# Nanobody mutations at the VapC38 interface

A tryptophan on a loop, next to an aspartate and near several helices, was the most distinctive residue of the site examined here. The target was the ribonuclease VapC38 from Mycobacterium tuberculosis, and the binder was a nanobody (VHH). Every structure and binding outcome described here was computed rather than measured.

Target sequence: MALLDVNALVALAWDSHIHHARIREWFTANATLGWATCPLTEAGFVRVSTNPKVLPSAIGIADARRVLVALRAVGGHRFLADDVSLVDDDVPLIVGYRQVTDAHLLTLARRRGVRLVTFDAGVFTLAQQRPKTPVELLTIL

Starting nanobody: QLQLVESGGGLVQAGGSMRLSCAASRNIILMHMGWHRQAPGKQRELVAKIGFGSTDYADSVKGRFTISRDNTKNTVYLQMNSLKVEDTAVYYCAASVIVTGKEYWGQGTQVTVSS

Residues were numbered sequentially along each chain, without an antibody numbering scheme. All mutations were in the binder, within its three recognition loops, CDR1, CDR2 and CDR3. Each mutant was compared with the parent sequence, meaning the best design up to that point. The starting nanobody could not be placed reliably on the target, so its residues had no assignable contacts.

## CDR2 and the neighbouring loops

The first mutant, G51→K + F52→T + V99→F, added a positive charge and removed an aromatic ring in CDR2, while adding a ring to CDR3. Model output indicated binding as poor as that of the parent sequence. No dependable pose emerged, leaving no contacts to interpret, and the mutations were dropped.

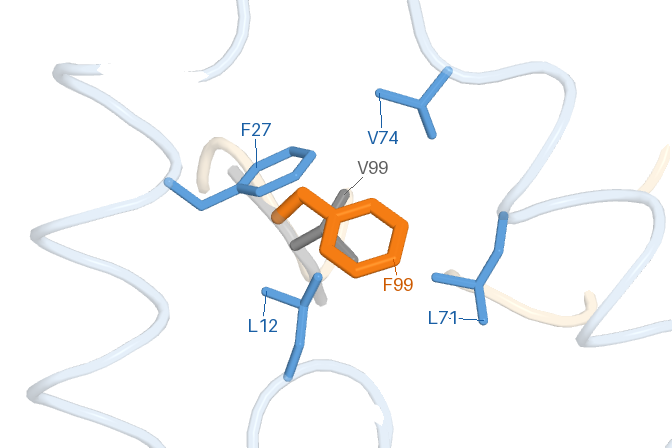
Binder V99→F is shown with target L12, F27, L71 and V74, with the old side chain in gray, the new one in orange and target residues in blue. Only one of the repeated predictions is pictured each time, with dashes for its possible hydrogen bonds; only those that persist from model to model count as bonds in the text.

F52→Y added a hydroxyl group to the CDR2 ring. Our model suggested that this left recognition of the target equally poor. Tyrosine can form hydrogen bonds that phenylalanine cannot, but the nanobody's placement remained uncertain, and the parent sequence was retained.

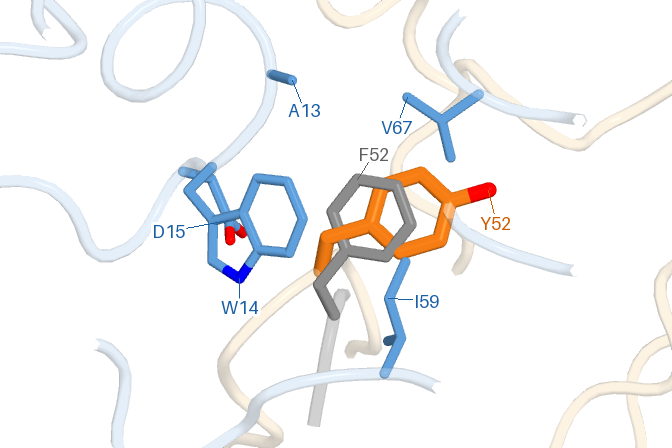
Binder F52→Y is shown with target A13, W14, D15, I59 and V67.

V99→P replaced a branched CDR3 side chain with a ring that constrains the backbone. The sequence containing it was predicted to bind just as weakly as the parent sequence. Any stiffening of the loop was apparently insufficient to settle the binder on the target, and the mutant was set aside.

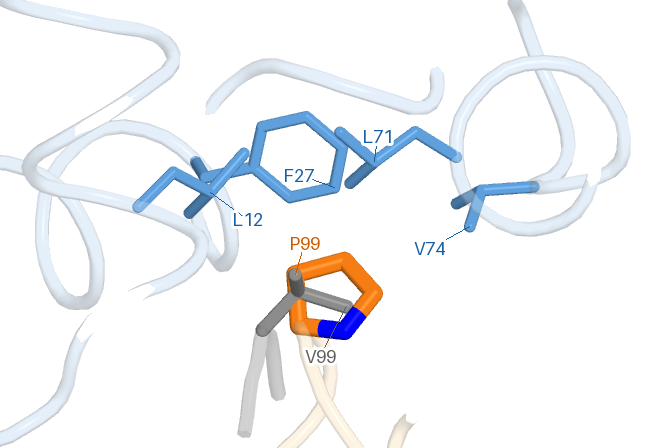
Binder V99→P is shown with target L12, F27, L71 and V74.

F52→Y + T55→P paired the tyrosine with a proline farther along CDR2. Predicted binding stayed roughly where it had been. Neither sequence gave a trustworthy complex, so the mutations could not be read in terms of contacts, and they were not kept.

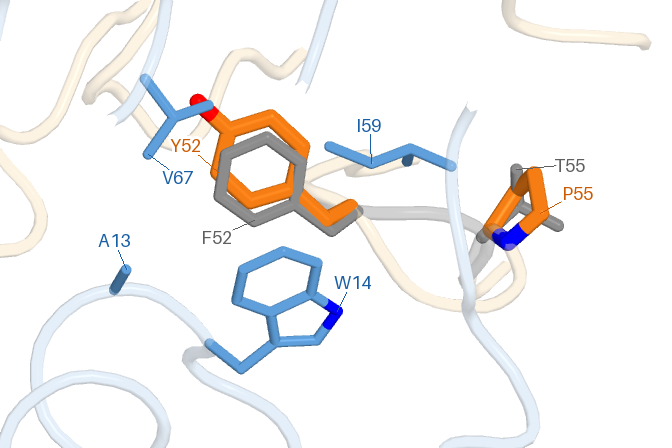
Binder F52→Y + T55→P is shown with target A13, W14, I59 and V67.

G101→W exchanged a flexible CDR3 glycine for the largest aromatic side chain. Its computed effect on binding, judged against the parent sequence, was neutral, with both faring poorly. The added hydrophobic surface brought no well-defined pose, and the glycine stayed.

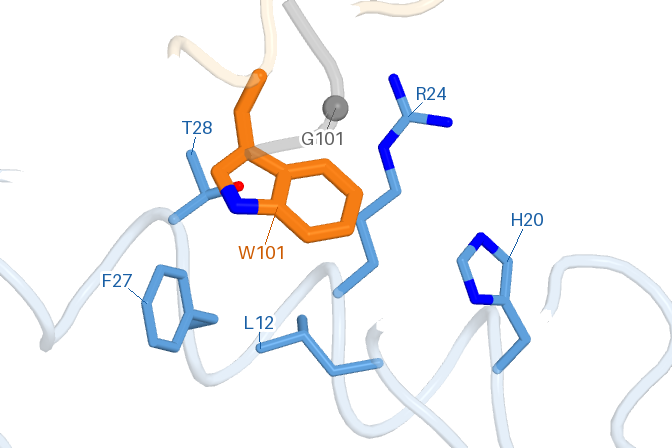
Binder G101→W is shown with target L12, H20, R24, F27 and T28, with the old binder laid onto the new pose.

I29→D + M31→Y + F52→Y put an acid and a tyrosine into CDR1, together with the CDR2 tyrosine. When these went into the binder, predicted affinity held at the same poor level. The complex was still unresolved, and the starting nanobody remained the parent sequence.

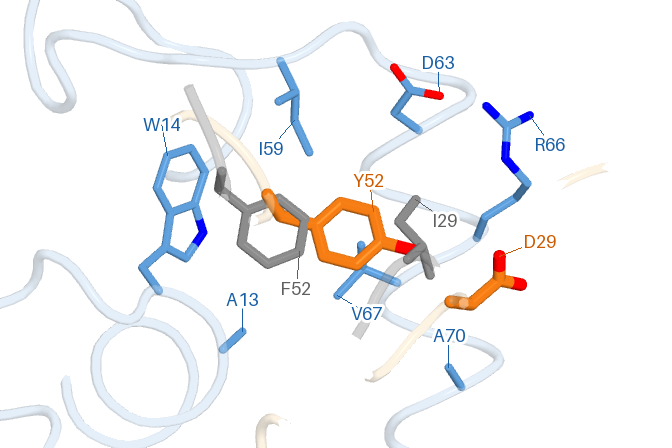
Binder F52→Y + I29→D is shown with target residues including W14, I59, D63, R66 and V67.

## The middle of CDR3

V97→F + I98→R + V99→P rewrote three consecutive aliphatic residues, none of which had an established target partner. Model output indicated greatly improved binding, and this mutant became the parent sequence.

The nanobody now had a credible pose. Binder F97 lay against target V74, binder R98 made a backbone hydrogen bond to target H20, and binder P99 rested on target L12 and F27. The phenylalanine and proline rings plausibly suited these nonpolar helical residues, with the hydrogen bond helping to align the loop between them. Because V99→P had not helped alone, the gain required at least one of the other mutations, although their shares could not be separated.

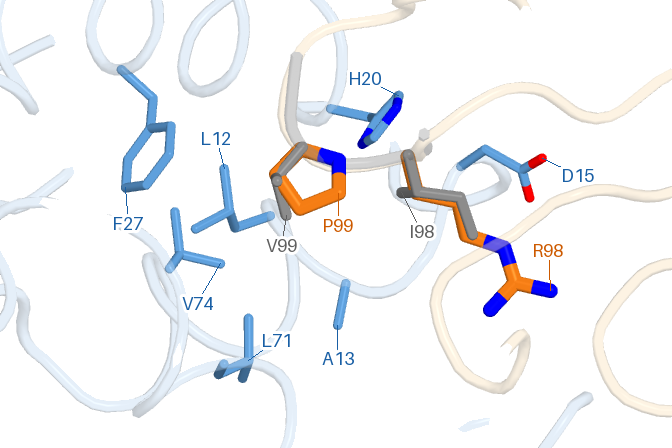
Binder V99→P + I98→R is shown with target residues including L12, A13, D15, H20 and F27.

## CDR1, CDR2 and the surface around target W14 and R66

H32→N + F52→V shortened a side chain in each of CDR1 and CDR2. Binder H32 had hydrogen-bonded to target D15, while binder F52 had touched target W14, I59 and V67. Our model suggested that the pair enhanced recognition of the target, and both mutations were carried forward.

Binder N32 kept the hydrogen bond to target D15, a natural role for an amide facing a carboxylate. Binder V52 lay against target W14 and S57, and binder R98 gained a hydrogen bond to the backbone of target A13. That new bond suggested a small adjustment in how the loops were seated, but neither mutation could be credited individually.

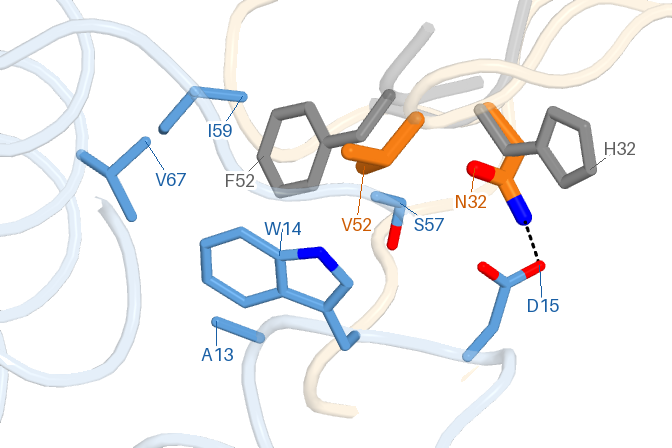
Binder F52→V + H32→N is shown with target A13, W14, D15, S57, I59 and V67.

L30→V + G101→L trimmed a CDR1 side chain and added one in CDR3. Binder L30 had nestled among target A13, A70 and L71, whereas binder G101 had only grazed target R24. The sequence containing both mutations was predicted to bind more loosely and was discarded.

Binder V30 reached only target A70, and binder L101 leaned on target R24. Binder I29 lost target R66 and gained target I59, while binder N27 and N32 picked up packing against target R66 and D15, respectively. Binder R98 lost its backbone hydrogen bond to target H20. Valine may have been too short to fill the nonpolar patch, or the new leucine may have displaced CDR3, and this mutant could not distinguish the two.

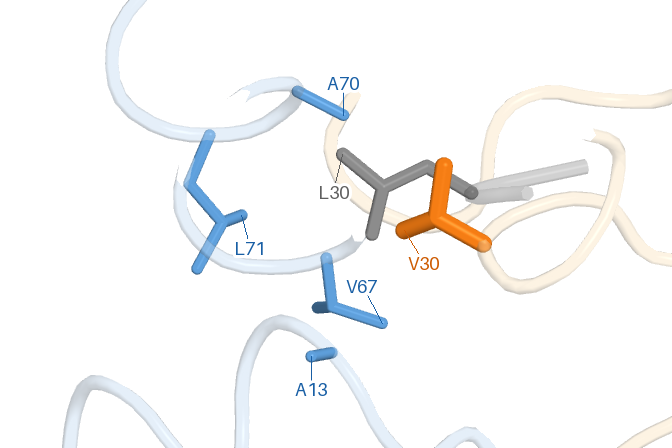
Binder L30→V is shown with target A13, V67, A70 and L71.

I29→D placed a negative charge in CDR1 where isoleucine had lain against target R66 and V67. Predicted binding went up slightly, and the aspartate joined the parent sequence.

Binder D29 preserved both contacts and added a salt bridge to target R66. Binder R98 also gained a backbone hydrogen bond to target R24. Pairing opposite charges without giving up packing was the likely benefit, perhaps limited by the cost of drawing charged groups out of water. The same mutation had appeared in an earlier triple mutant that showed no gain, so its value probably depended on the surrounding sequence.

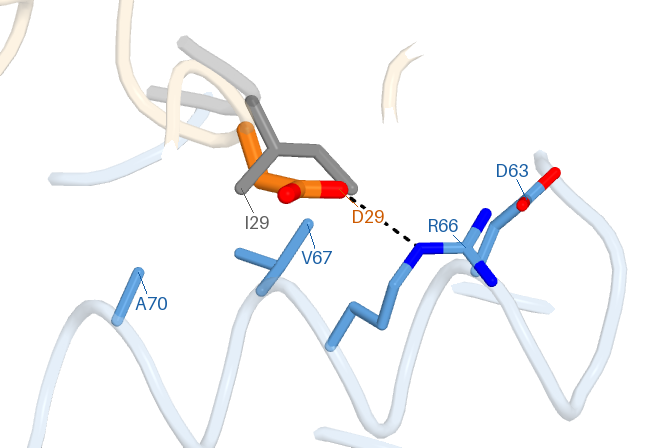
Binder I29→D is shown with target D63, R66, V67 and A70.

V52→Y returned an aromatic ring to CDR2, where the valine by then touched only target W14. Its computed effect on binding, judged against the parent sequence, was about neutral, and valine was retained.

Binder Y52 spread across target W14, S57 and I59 and hydrogen-bonded to target S16 and S57. The richer contacts did not explain the flat outcome. One possibility was that bonds to these serines merely replaced bonds to water.

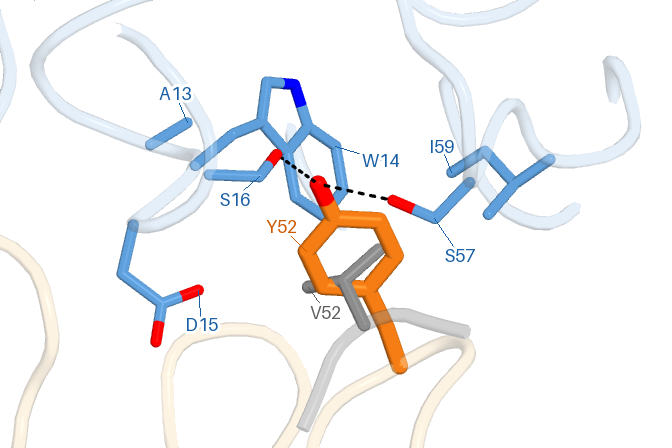
Binder V52→Y is shown with target A13, W14, D15, S16, S57 and I59.

## CDR3 and its companion loops along the target helices

V52→M + R98→I + G101→D changed CDR2 and CDR3 together. Binder V52 had touched target W14, and binder G101 had been at the edge of contact with target R24. Binder R98 had packed against target D15, hydrogen-bonded to the backbone of target A13, and made backbone hydrogen bonds to target H20 and R24. When the three mutations went into the binder, predicted affinity roughly held, and the parent sequence stayed in place.

Binder M52 contacted target W14 and V67 and made a backbone hydrogen bond to target S57. Binder D101 packed against target R24 and formed a salt bridge with it. Binder I98 rested on target A13 but kept only the hydrogen bond to target H20. Gains at positions 52 or 101 may have offset a loss at position 98.

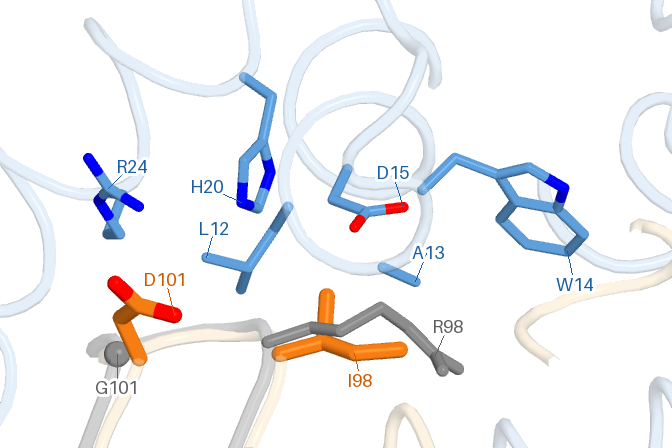
Binder R98→I + G101→D is shown with target L12, A13, W14, D15, H20 and R24.

V52→I + P99→Y + T100→Q enlarged three contacting residues. Binder V52 had met target W14, binder P99 had sat on target L12 and F27, and binder T100 had also touched target F27. Model output indicated severely impaired binding, and the mutant was rejected.

The binder could no longer be placed with confidence, so there were no new contacts to assess. Since position 52 had accommodated larger side chains, disruption of the CDR3 segment over target F27 seemed the likelier cause, though no single mutation was isolated.

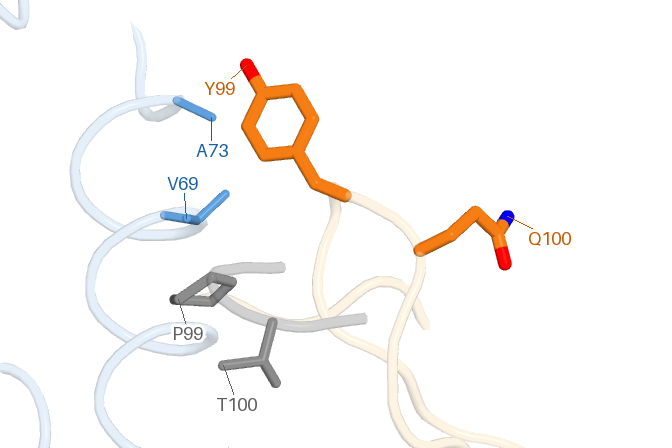
Binder P99→Y + T100→Q is shown with target V69 and A73, with the old binder laid onto the new pose.

P99→M put a long, flexible side chain in place of the proline that had contacted target L12 and F27. Our model suggested that this hindered recognition of the target, so proline was kept.

Binder M99 retained both partners and also reached target W35, L71 and V74, while binder V52 gained target I59. However, binder D29, L30 and R98 lost their packing against target V67, A13 and D15, respectively. Methionine's reach apparently came at the expense of the fit elsewhere, and removing proline may also have loosened the loop.

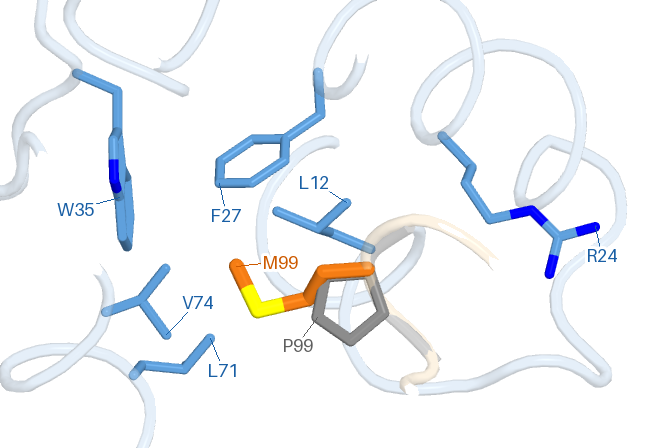
Binder P99→M is shown with target L12, R24, F27, W35, L71 and V74.

R98→I, this time alone, removed the arginine that had engaged target A13, D15, H20 and R24. The sequence containing it was predicted to bind slightly more loosely and was not adopted.

Binder I98 packed against target A13 and D15 and kept the backbone hydrogen bond to target H20, but the hydrogen bonds to target A13 and R24 disappeared. Binder V52 gained a backbone hydrogen bond to target W14 and contact with target I59, while binder D29 lost target V67. Isoleucine's side chain cannot donate hydrogen bonds, which probably contributed to the penalty, and the remaining contacts may have kept it small.

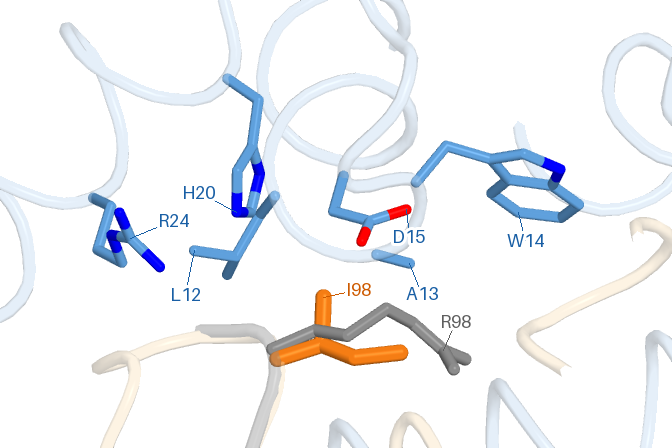
Binder R98→I is shown with target L12, A13, W14, D15, H20 and R24.

D29→W + N32→H + F97→M altered CDR1 and CDR3. Binder D29 had packed against target R66 and V67 and formed the salt bridge, binder N32 had hydrogen-bonded to target D15, and binder F97 had covered target V74. Predicted binding went down sharply, and the parent sequence was retained.

No reliable pose remained. Replacing the acid with a bulky ring or losing the aromatic at position 97 could each have contributed. Histidine at position 32 had been compatible with a defined pose earlier, making it an unlikely sole cause.

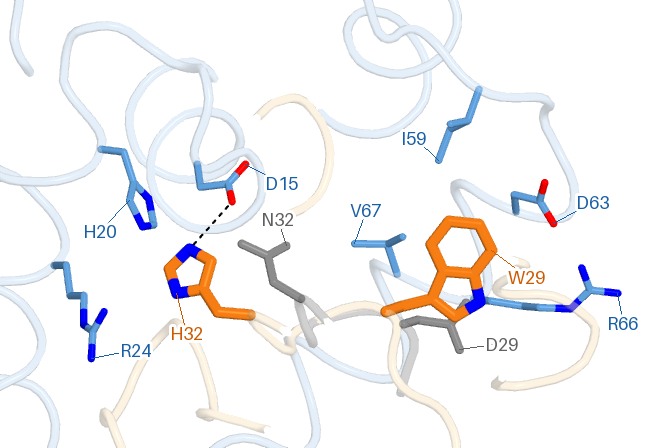
Binder D29→W + N32→H is shown with target residues including D15, I59, D63, R66 and V67.

S96→I introduced a branched hydrophobic side chain near the start of CDR3, where serine had made no consistent target contact. Its computed effect on binding, judged against the parent sequence, was a slight improvement, and it was kept.

Binder I96 had no steady target partner either, so contacts did not account for the gain. An indirect influence on the shape of CDR3 was possible.

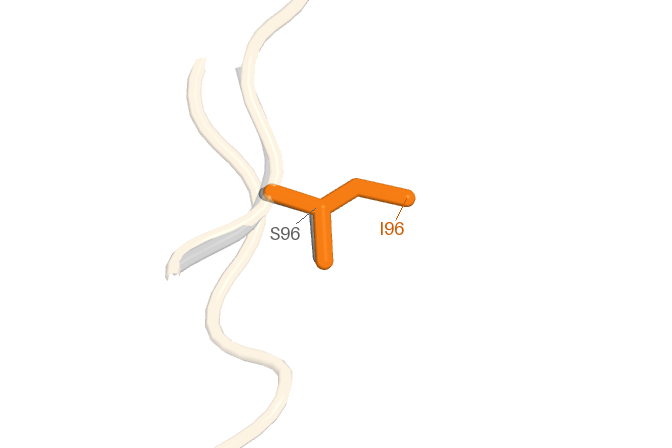
Binder S96→I is shown, with no target residue close enough to be drawn.

## The whole interface

The best design carried I29→D + H32→N + F52→V + S96→I + V97→F + I98→R + V99→P. It had a confidently modelled interface and was predicted to bind far better than the starting nanobody. Beyond the loops, binder framework residue N71 made a backbone hydrogen bond to target R66.

Final sequence: QLQLVESGGGLVQAGGSMRLSCAASRNIDLMNMGWHRQAPGKQRELVAKIGVGSTDYADSVKGRFTISRDNTKNTVYLQMNSLKVEDTAVYYCAAIFRPTGKEYWGQGTQVTVSS

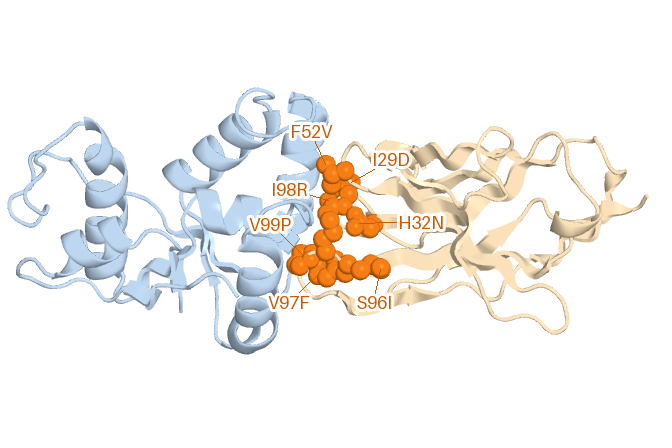
The whole final complex is shown with the target in pale blue, the binder in pale orange and side chains that differ from the start as orange spheres.

The predictions favored a CDR3 that laid nonpolar rings on the target helices, with binder F97 on target V74 and binder P99 on target L12 and F27, flanked by binder T100. Proline was preferred to methionine at position 99. Arginine, able to hydrogen-bond to the target backbone, had a small advantage over isoleucine at position 98, and isoleucine was slightly favored over serine at position 96.

In CDR1, the favored pattern was an acid at position 29 facing target R66, a leucine at position 30 spanning target A13, V67, A70 and L71, and a hydrogen-bond donor at position 32 for target D15. Binder position 52 was more permissive, with valine and tyrosine serving about equally against target W14.

The predictions argued against enlarging binder P99, against shortening L30 while enlarging G101, and against replacing the binder's D29, N32 and F97 together. They favored side chains that preserved the fit of all three loops over those that simply touched more of the target.